User: Which surface does this nanobody cover on its target, a ketosteroid isomerase-like protein from Salinibacter ruber?

Target: MAFSVFLVGASSTQAQPATQAQPATQAQSREHAQAEARATEDRRAVKDTIRSFFDALSAFDFRKVRALAAEDFTAIEDGTVLGLEKFVGAGQKLKKKGANLTYNLSDVEATVEGNVAWLVHKNSGVAETETRRQEIDWTESFVLRKEAGGWKVAMLHSTVKRRQW

Starting nanobody: QVQLAESGGGLVQAGGSLRLSCAASGRIEDFNAIGWFRQAPGKERDFVAGIYVFFDITYYADSVKGRFTITRDNYKNTLYLQMDSLKPEDTAVYYCKGLIYNPKTKEEYGVWGQGTLVTVSS

Here is the predicted structure of the unmutated complex.
């Protein structure tokens, strides 16, 4: 921690070290408050990015899904590793089936460290047509990176939590 | 009323293979989920493997992962369980179960087969 020192070339009998400590302490407190505000905003932005990602999936807005994904996006679903285009392809199949998709995200926990974040949540998904309704629960984790255009999803790992039959 | 009928059980040596079949009286595509359960003597009925039909997602109990493969034939309306590298602890009555969604009542209900016995000897 740096202190602002007002001592100028000559010794002072004033409590300059204590006075200088007060300005440095105020600067440290201000910097801490600014760092906390940035961390809070980053956690909010990360959660918003994940919400937007699933809203885009529900809307079958694959242009938006791609825009929210990092260039090296990887999905892991039950041990299968998918690139972005195969991941989008799975969504296109659901669209062709005429599905109405709802994703309910809960227990969202996000951690931000600089320009990298990770997030864990539960996802209670529903797919519906006129004659079908299927519910699936997932536990999902994400890695995100902050890029020039905002936070991007770099990795998604989904594990199906079997419902009791 | 949809019915399920298992077949293919029998006696097999440890390390061997067996393929179970579950014939549905209706279309496999009409289930929300369909899968295999087993009940060893003196134990509760345990999940083995299943398919979420609409999402086309397969999943397995940890104890059979890598050894068992669940598949379906939509033309024959039949569910299969290929069981490889069988162990004595795989000895059980194997049951097929399907979950059916009724869009009018908005309820999901289950149907069971009668079971087929698999015995794995050392």

Expert: It covers the target's strands around Q134, I136 and V160, the helix carrying L94 and K97, and the tail ending in W165. Every structure and outcome here is a prediction, untested by experiment. Numbering runs sequentially along each chain rather than following an antibody scheme.

User: What happens if the binder takes N to S at position 32, Y to S at 52 and V to K at 53?

Expert: N32 hydrogen-bonds with target R133 and Q134. Y52 rests against target Q134, I136 and V160 and bonds to R163's backbone, while V53 only grazes the surface. This variant scores far below its parent, the best design so far. It cannot be placed reliably on the target, so no contacts show which mutation matters most.

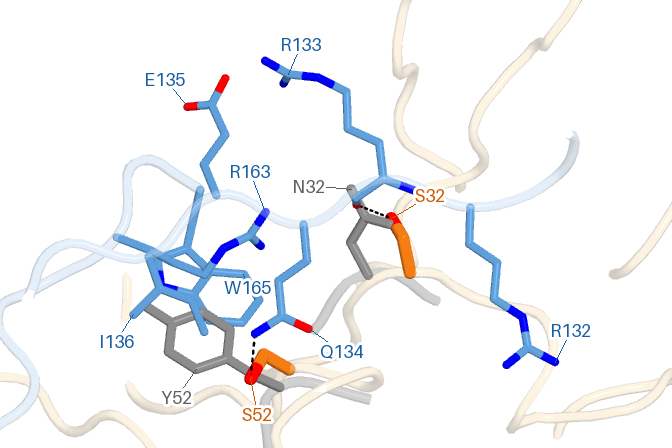
Binder Y to S at 52 and N to S at 32 near target R133, Q134 and I136, with old side chains gray, new ones orange and target residues blue. These views use one predicted model apiece and draw its polar contacts as dashes; some don't hold up in repeat predictions, and the text doesn't count them.

User: How about G to M at position 50, Y to N at 52 and K to V at 97?

Expert: Besides Y52's contacts, this involves target W165, which G50 brushes and binder K97 holds by packing and a hydrogen bond. Predicted binding is reduced. M50 reaches W165 and N52 bonds to target Q134, but V97 has no lasting contact. The gains probably cannot replace what the tyrosine and lysine supply.

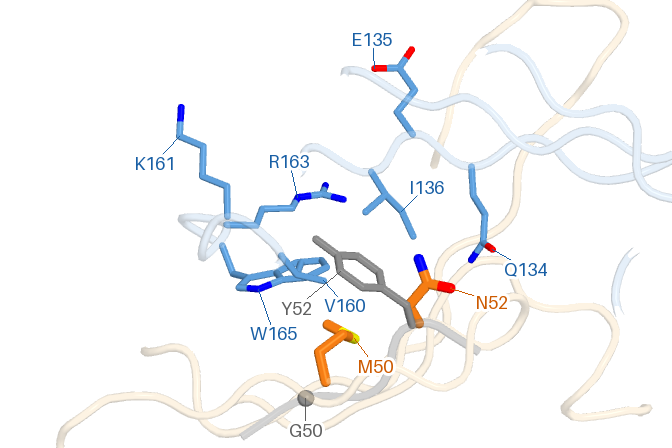
Binder Y to N at 52 and G to M at 50 near target Q134, V160 and W165.

User: And N to M at position 32 alone?

Expert: N32, in CDR1, bonds to the backbone of target R133 and through its own backbone to Q134. The variant is a poorer predicted binder. M32 hardly meets either residue, and binder F31 and F55 lose backbone bonds too. Asparagine's amide, which methionine lacks, likely aligns the loop with the target strand.

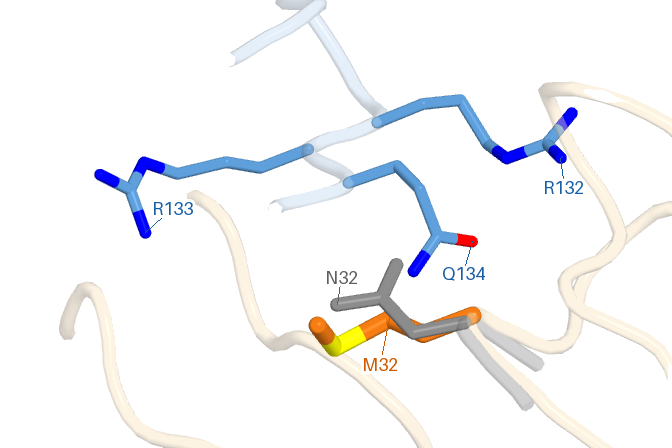
Binder N to M at 32 near target R132, R133 and Q134.

User: What does E to D at position 29 do?

Expert: E29 in CDR1 uses its backbone to bond with target R132. Predicted binding is essentially unchanged, and the parent stays. D29 keeps that bond, which presumably depends little on side-chain length.

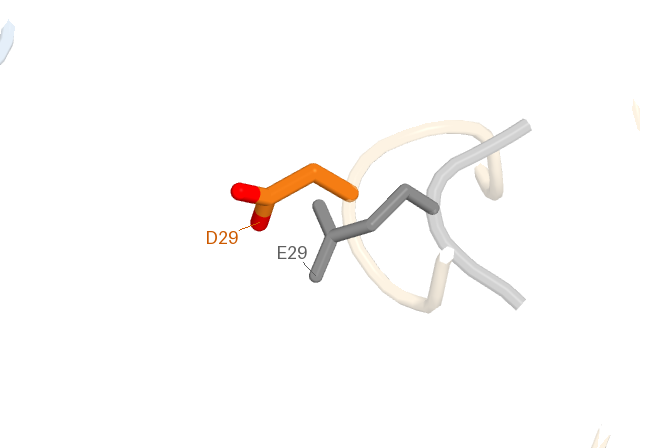
Binder E to D at 29, with no target residue near enough to draw.

User: Suppose CDR2 takes Y to D at position 52, F to Q at 54 and F to R at 55?

Expert: Alongside Y52, both phenylalanines lie against target L94, A127 and Q134, and F55 also reaches target L101, I136 and W138. Predicted binding is much weaker. No dependable complex emerges, plausibly because charged and polar groups suit this largely hydrophobic patch poorly.

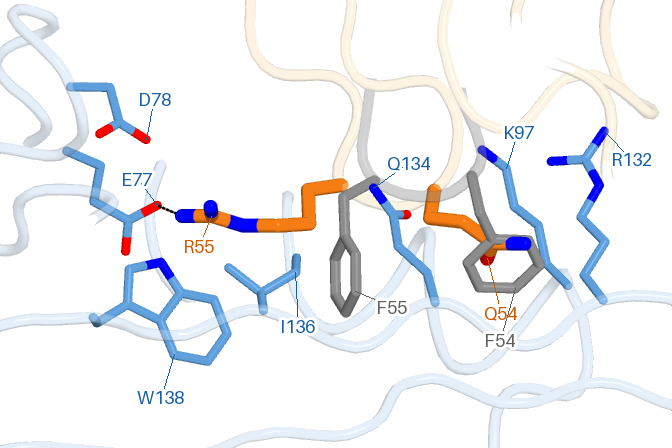
Binder F to Q at 54 and F to R at 55 near target K97, Q134 and W138.

User: What about F to R at position 54, Y to A at 59 and Y to N at 101?

Expert: F54 sits between the target's helix and strands, Y59 meets target R162 and W165, and Y101 in CDR3 covers target T131 through R133. The combination is predicted to be very harmful. Its placement is uncertain; losing rings at separate parts of the interface may remove too much packing.

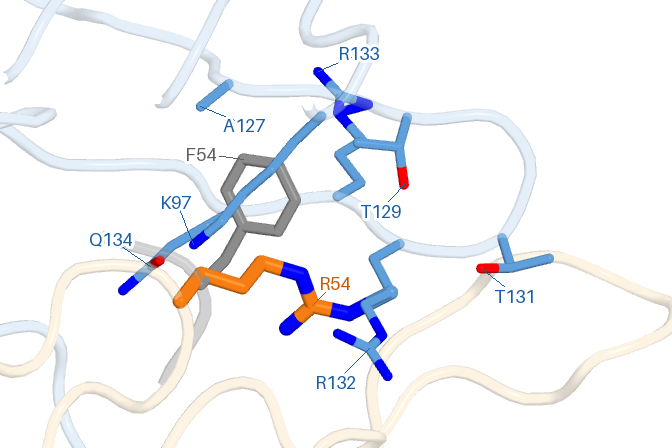
Binder F to R at 54 near target K97, A127 and R132.

User: Does P to A at position 103 matter?

Expert: P103 in CDR3 leans on target T131. The mutation is predicted to be harmless, though it is not kept. Alanine makes the same contact, so the proline ring seems dispensable.

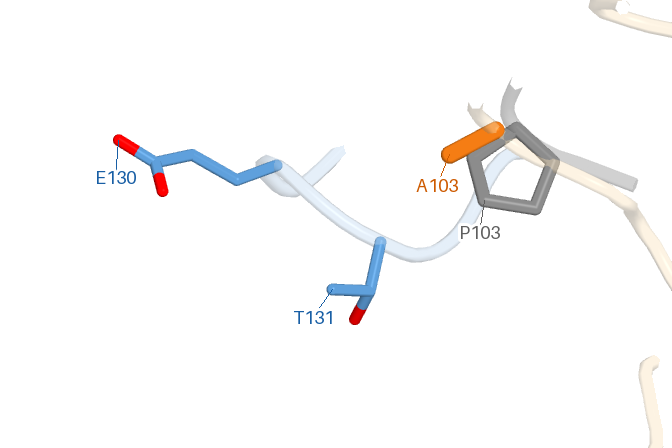
Binder P to A at 103 near target E130 and T131.

User: And F to L at position 54?

Expert: F54 touches target L94, K97, A99, A127, T129, R132 and Q134. Predicted binding is improved, and this variant becomes the parent. L54 keeps all of these except A99, along with its backbone bonds. Neighbouring F55 gains target G125 and V126, although some contacts from binder F31 and Y52 go. The smaller hydrophobic side chain may let CDR2 settle closer.

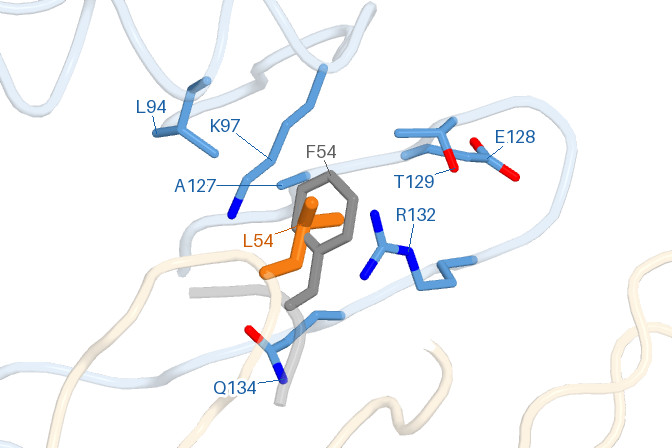
Binder F to L at 54 near target L94, K97, A127 and Q134.

User: From there, how do L to N at position 54, L to Y at 99 and Y to N at 101 fare?

Expert: L54 fills the site just described, binder L99 touches target W165, and Y101 lies along target T131 through R133. The variant is a far poorer predicted binder. N54 bonds to target R132 and Q134, N101 bonds to R133's backbone, and Y99 adds target R163. New hydrogen bonds apparently do not repay the lost nonpolar packing.

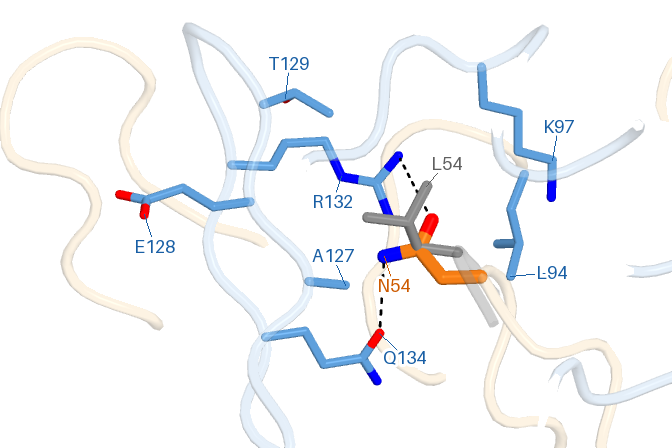
Binder L to N at 54 near target L94, R132 and Q134.

User: What if L to N at position 54 comes alone?

Expert: Leucine spans from target L94 and K97 across to A127 and Q134. This variant scores below the parent. N54 retains only Q134, and F55 loses target L94 and L101. Since the two side chains are similar in size, polarity is the likely problem. The drop is smaller than with the CDR3 mutations included, suggesting that pair adds a cost.

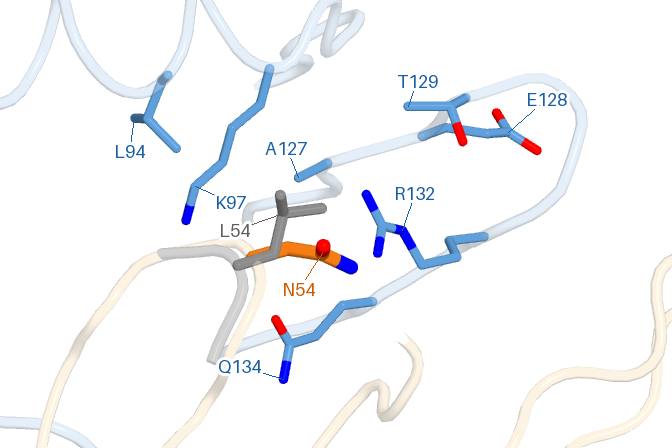
Binder L to N at 54 near target K97, A127 and Q134.

User: What comes of Y to H at position 59?

Expert: In this parent, Y59 of CDR2 lies against target V160 and R162. Predicted binding is about the same, so the parent stays. Histidine preserves both contacts and adds a hydrogen bond to target D78, with no evident benefit.

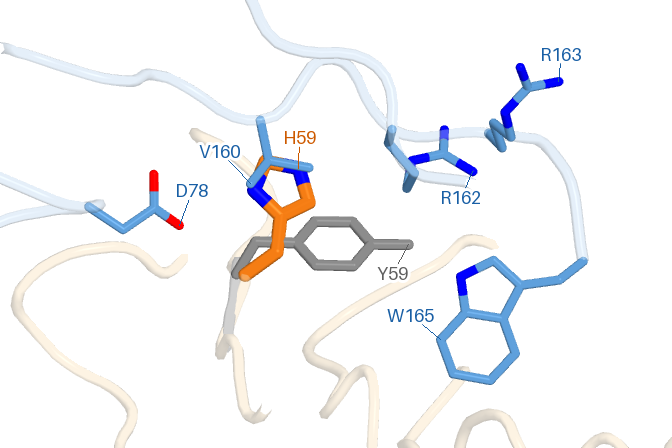
Binder Y to H at 59 near target D78, V160 and R162.

User: And Y to I at position 101?

Expert: The tyrosine covers target T131, R132 and R133. With isoleucine, predicted binding is weaker. I101 makes no persistent contact, and binder K106 comes near the similarly charged target R133. A broad ring probably reaches along these arginines where a short, branched chain cannot.

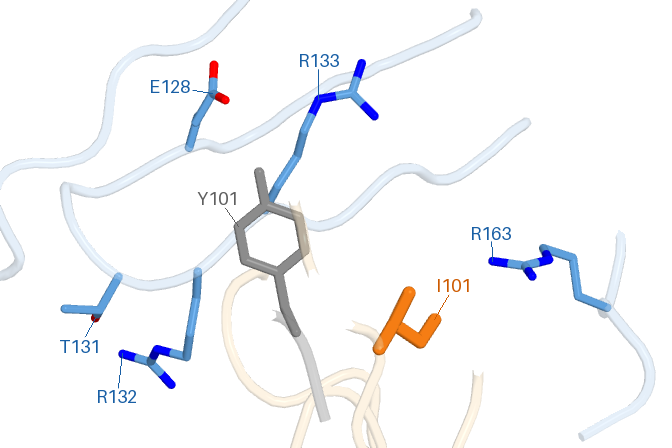
Binder Y to I at 101 near target T131, R132 and R133.

User: How about I to V at position 57, Y to H at 59 and K to R at 106?

Expert: I57 touches target W138, Y59 meets target V160 and R162, and K106 has no stable partner. Together the mutations are predicted to be helpful, and all carry forward. V57 shifts to target I136, H59 bonds to target D78, and binder K65 forms a salt bridge with D78, while R106 stays free. Histidine alone is neutral, so the gain seems to need at least one of the other mutations.

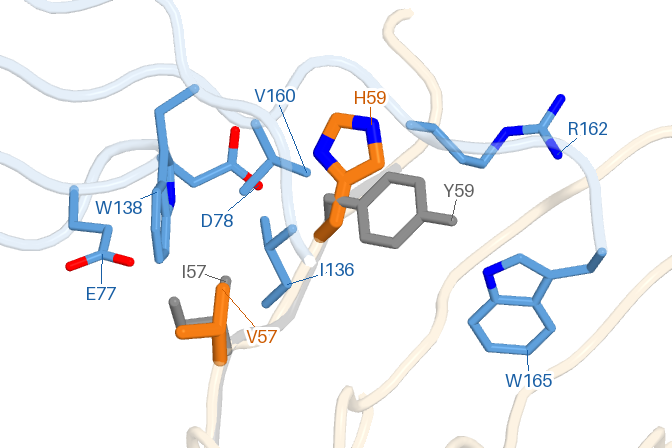
Binder Y to H at 59 and I to V at 57 near target D78, I136 and W138.

User: What follows from D to S at position 30, Y to I at 52 and V to I at 53?

Expert: D30 skims target R132. Y52 now contacts target Q134, I136 and W165, hydrogen-bonding to the tryptophan, and V53's backbone bonds to target K97. Predicted binding is reduced. I52 moves toward target V160 through R162, I53 lacks the backbone bond, and L54 loses target A127 and its bond to Q134. CDR2 may be slipping out of position.

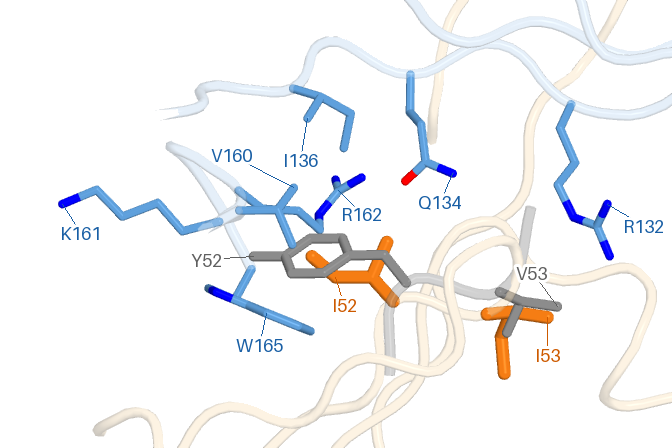
Binder Y to I at 52 and V to I at 53 near target Q134, V160 and W165.

User: And F to S at position 31, Y to F at 52 and D to G at 56?

Expert: F31's backbone bonds to target R132, Y52 bonds to target W165, and D56 lightly touches target K97. The result scores below the parent. S31 keeps its bond, while F52 keeps the packing but not the bond, and F55 loses target L94. The missing hydroxyl or a loop loosened by glycine could be responsible, but neither is isolated.

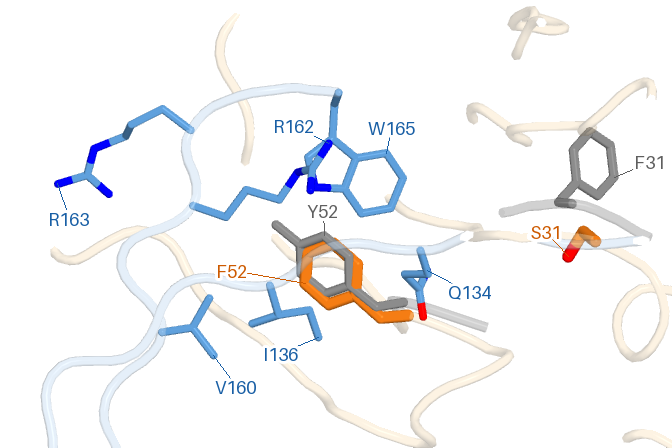
Binder Y to F at 52 and F to S at 31 near target Q134, I136 and W165.

User: What about I to W at position 51, Y to W at 101 and E to R at 107?

Expert: I51 just grazes target W165, Y101 covers target T131 through R133, and E107 has no regular contact. This variant is a better predicted binder and becomes the parent. W101 lies on target R132 and R133, W51 remains marginal, R107 stays unengaged, and binder K65 loses its salt bridge. The larger ring may suit the arginines, but the contacts do not clearly explain the gain.

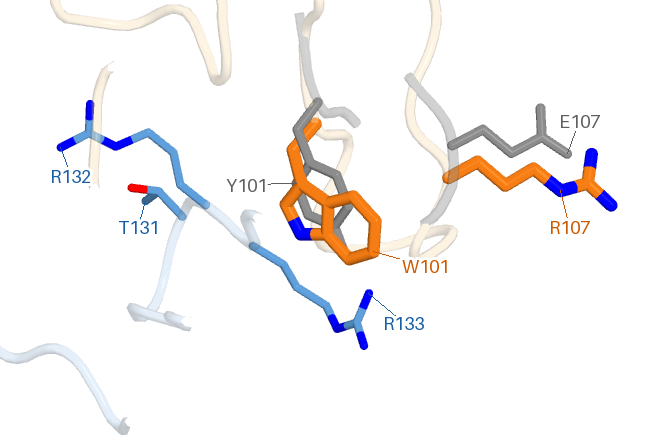
Binder Y to W at 101 and E to R at 107, with target T131, R132 and R133.

User: Which design is best overall?

Expert: That latest parent, which scores far above the start and has a confidently predicted interface. It carries I to W at position 51, F to L at 54, I to V at 57, Y to H at 59, Y to W at 101, K to R at 106 and E to R at 107.

Its sequence: QVQLAESGGGLVQAGGSLRLSCAASGRIEDFNAIGWFRQAPGKERDFVAGWYVLFDVTHYADSVKGRFTITRDNYKNTLYLQMDSLKPEDTAVYYCKGLIWNPKTRREYGVWGQGTLVTVSS

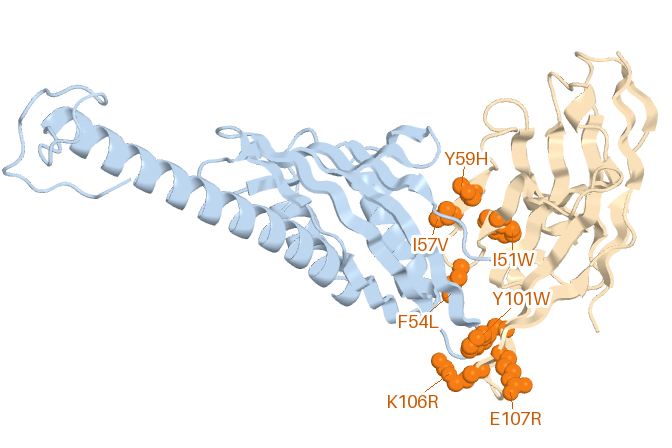
The whole final complex, with the target pale blue, the binder pale orange and side chains differing from the start as orange spheres.

User: So what does this target want from a binder?

Expert: The predictions favor a hydrophobic CDR2 tip against target L94, A127 and I136, with leucine at binder position 54 beside F55. They favor N32 for hydrogen bonding along the target strand and an aromatic ring at 101 over target R132 and R133. Tyrosine at 52 appears worth keeping, although it is only ever replaced alongside other mutations. It helps surround target W165, together with binder A33, F37, F47, K97 and L99.

Binder positions 29, 59 and 103 tolerate modest changes. The things to avoid are polar or charged residues at the CDR2 tip, loss of the amide at 32 and loss of the ring at 101. Extra hydrogen bonds seem a poor trade when they cost hydrophobic packing.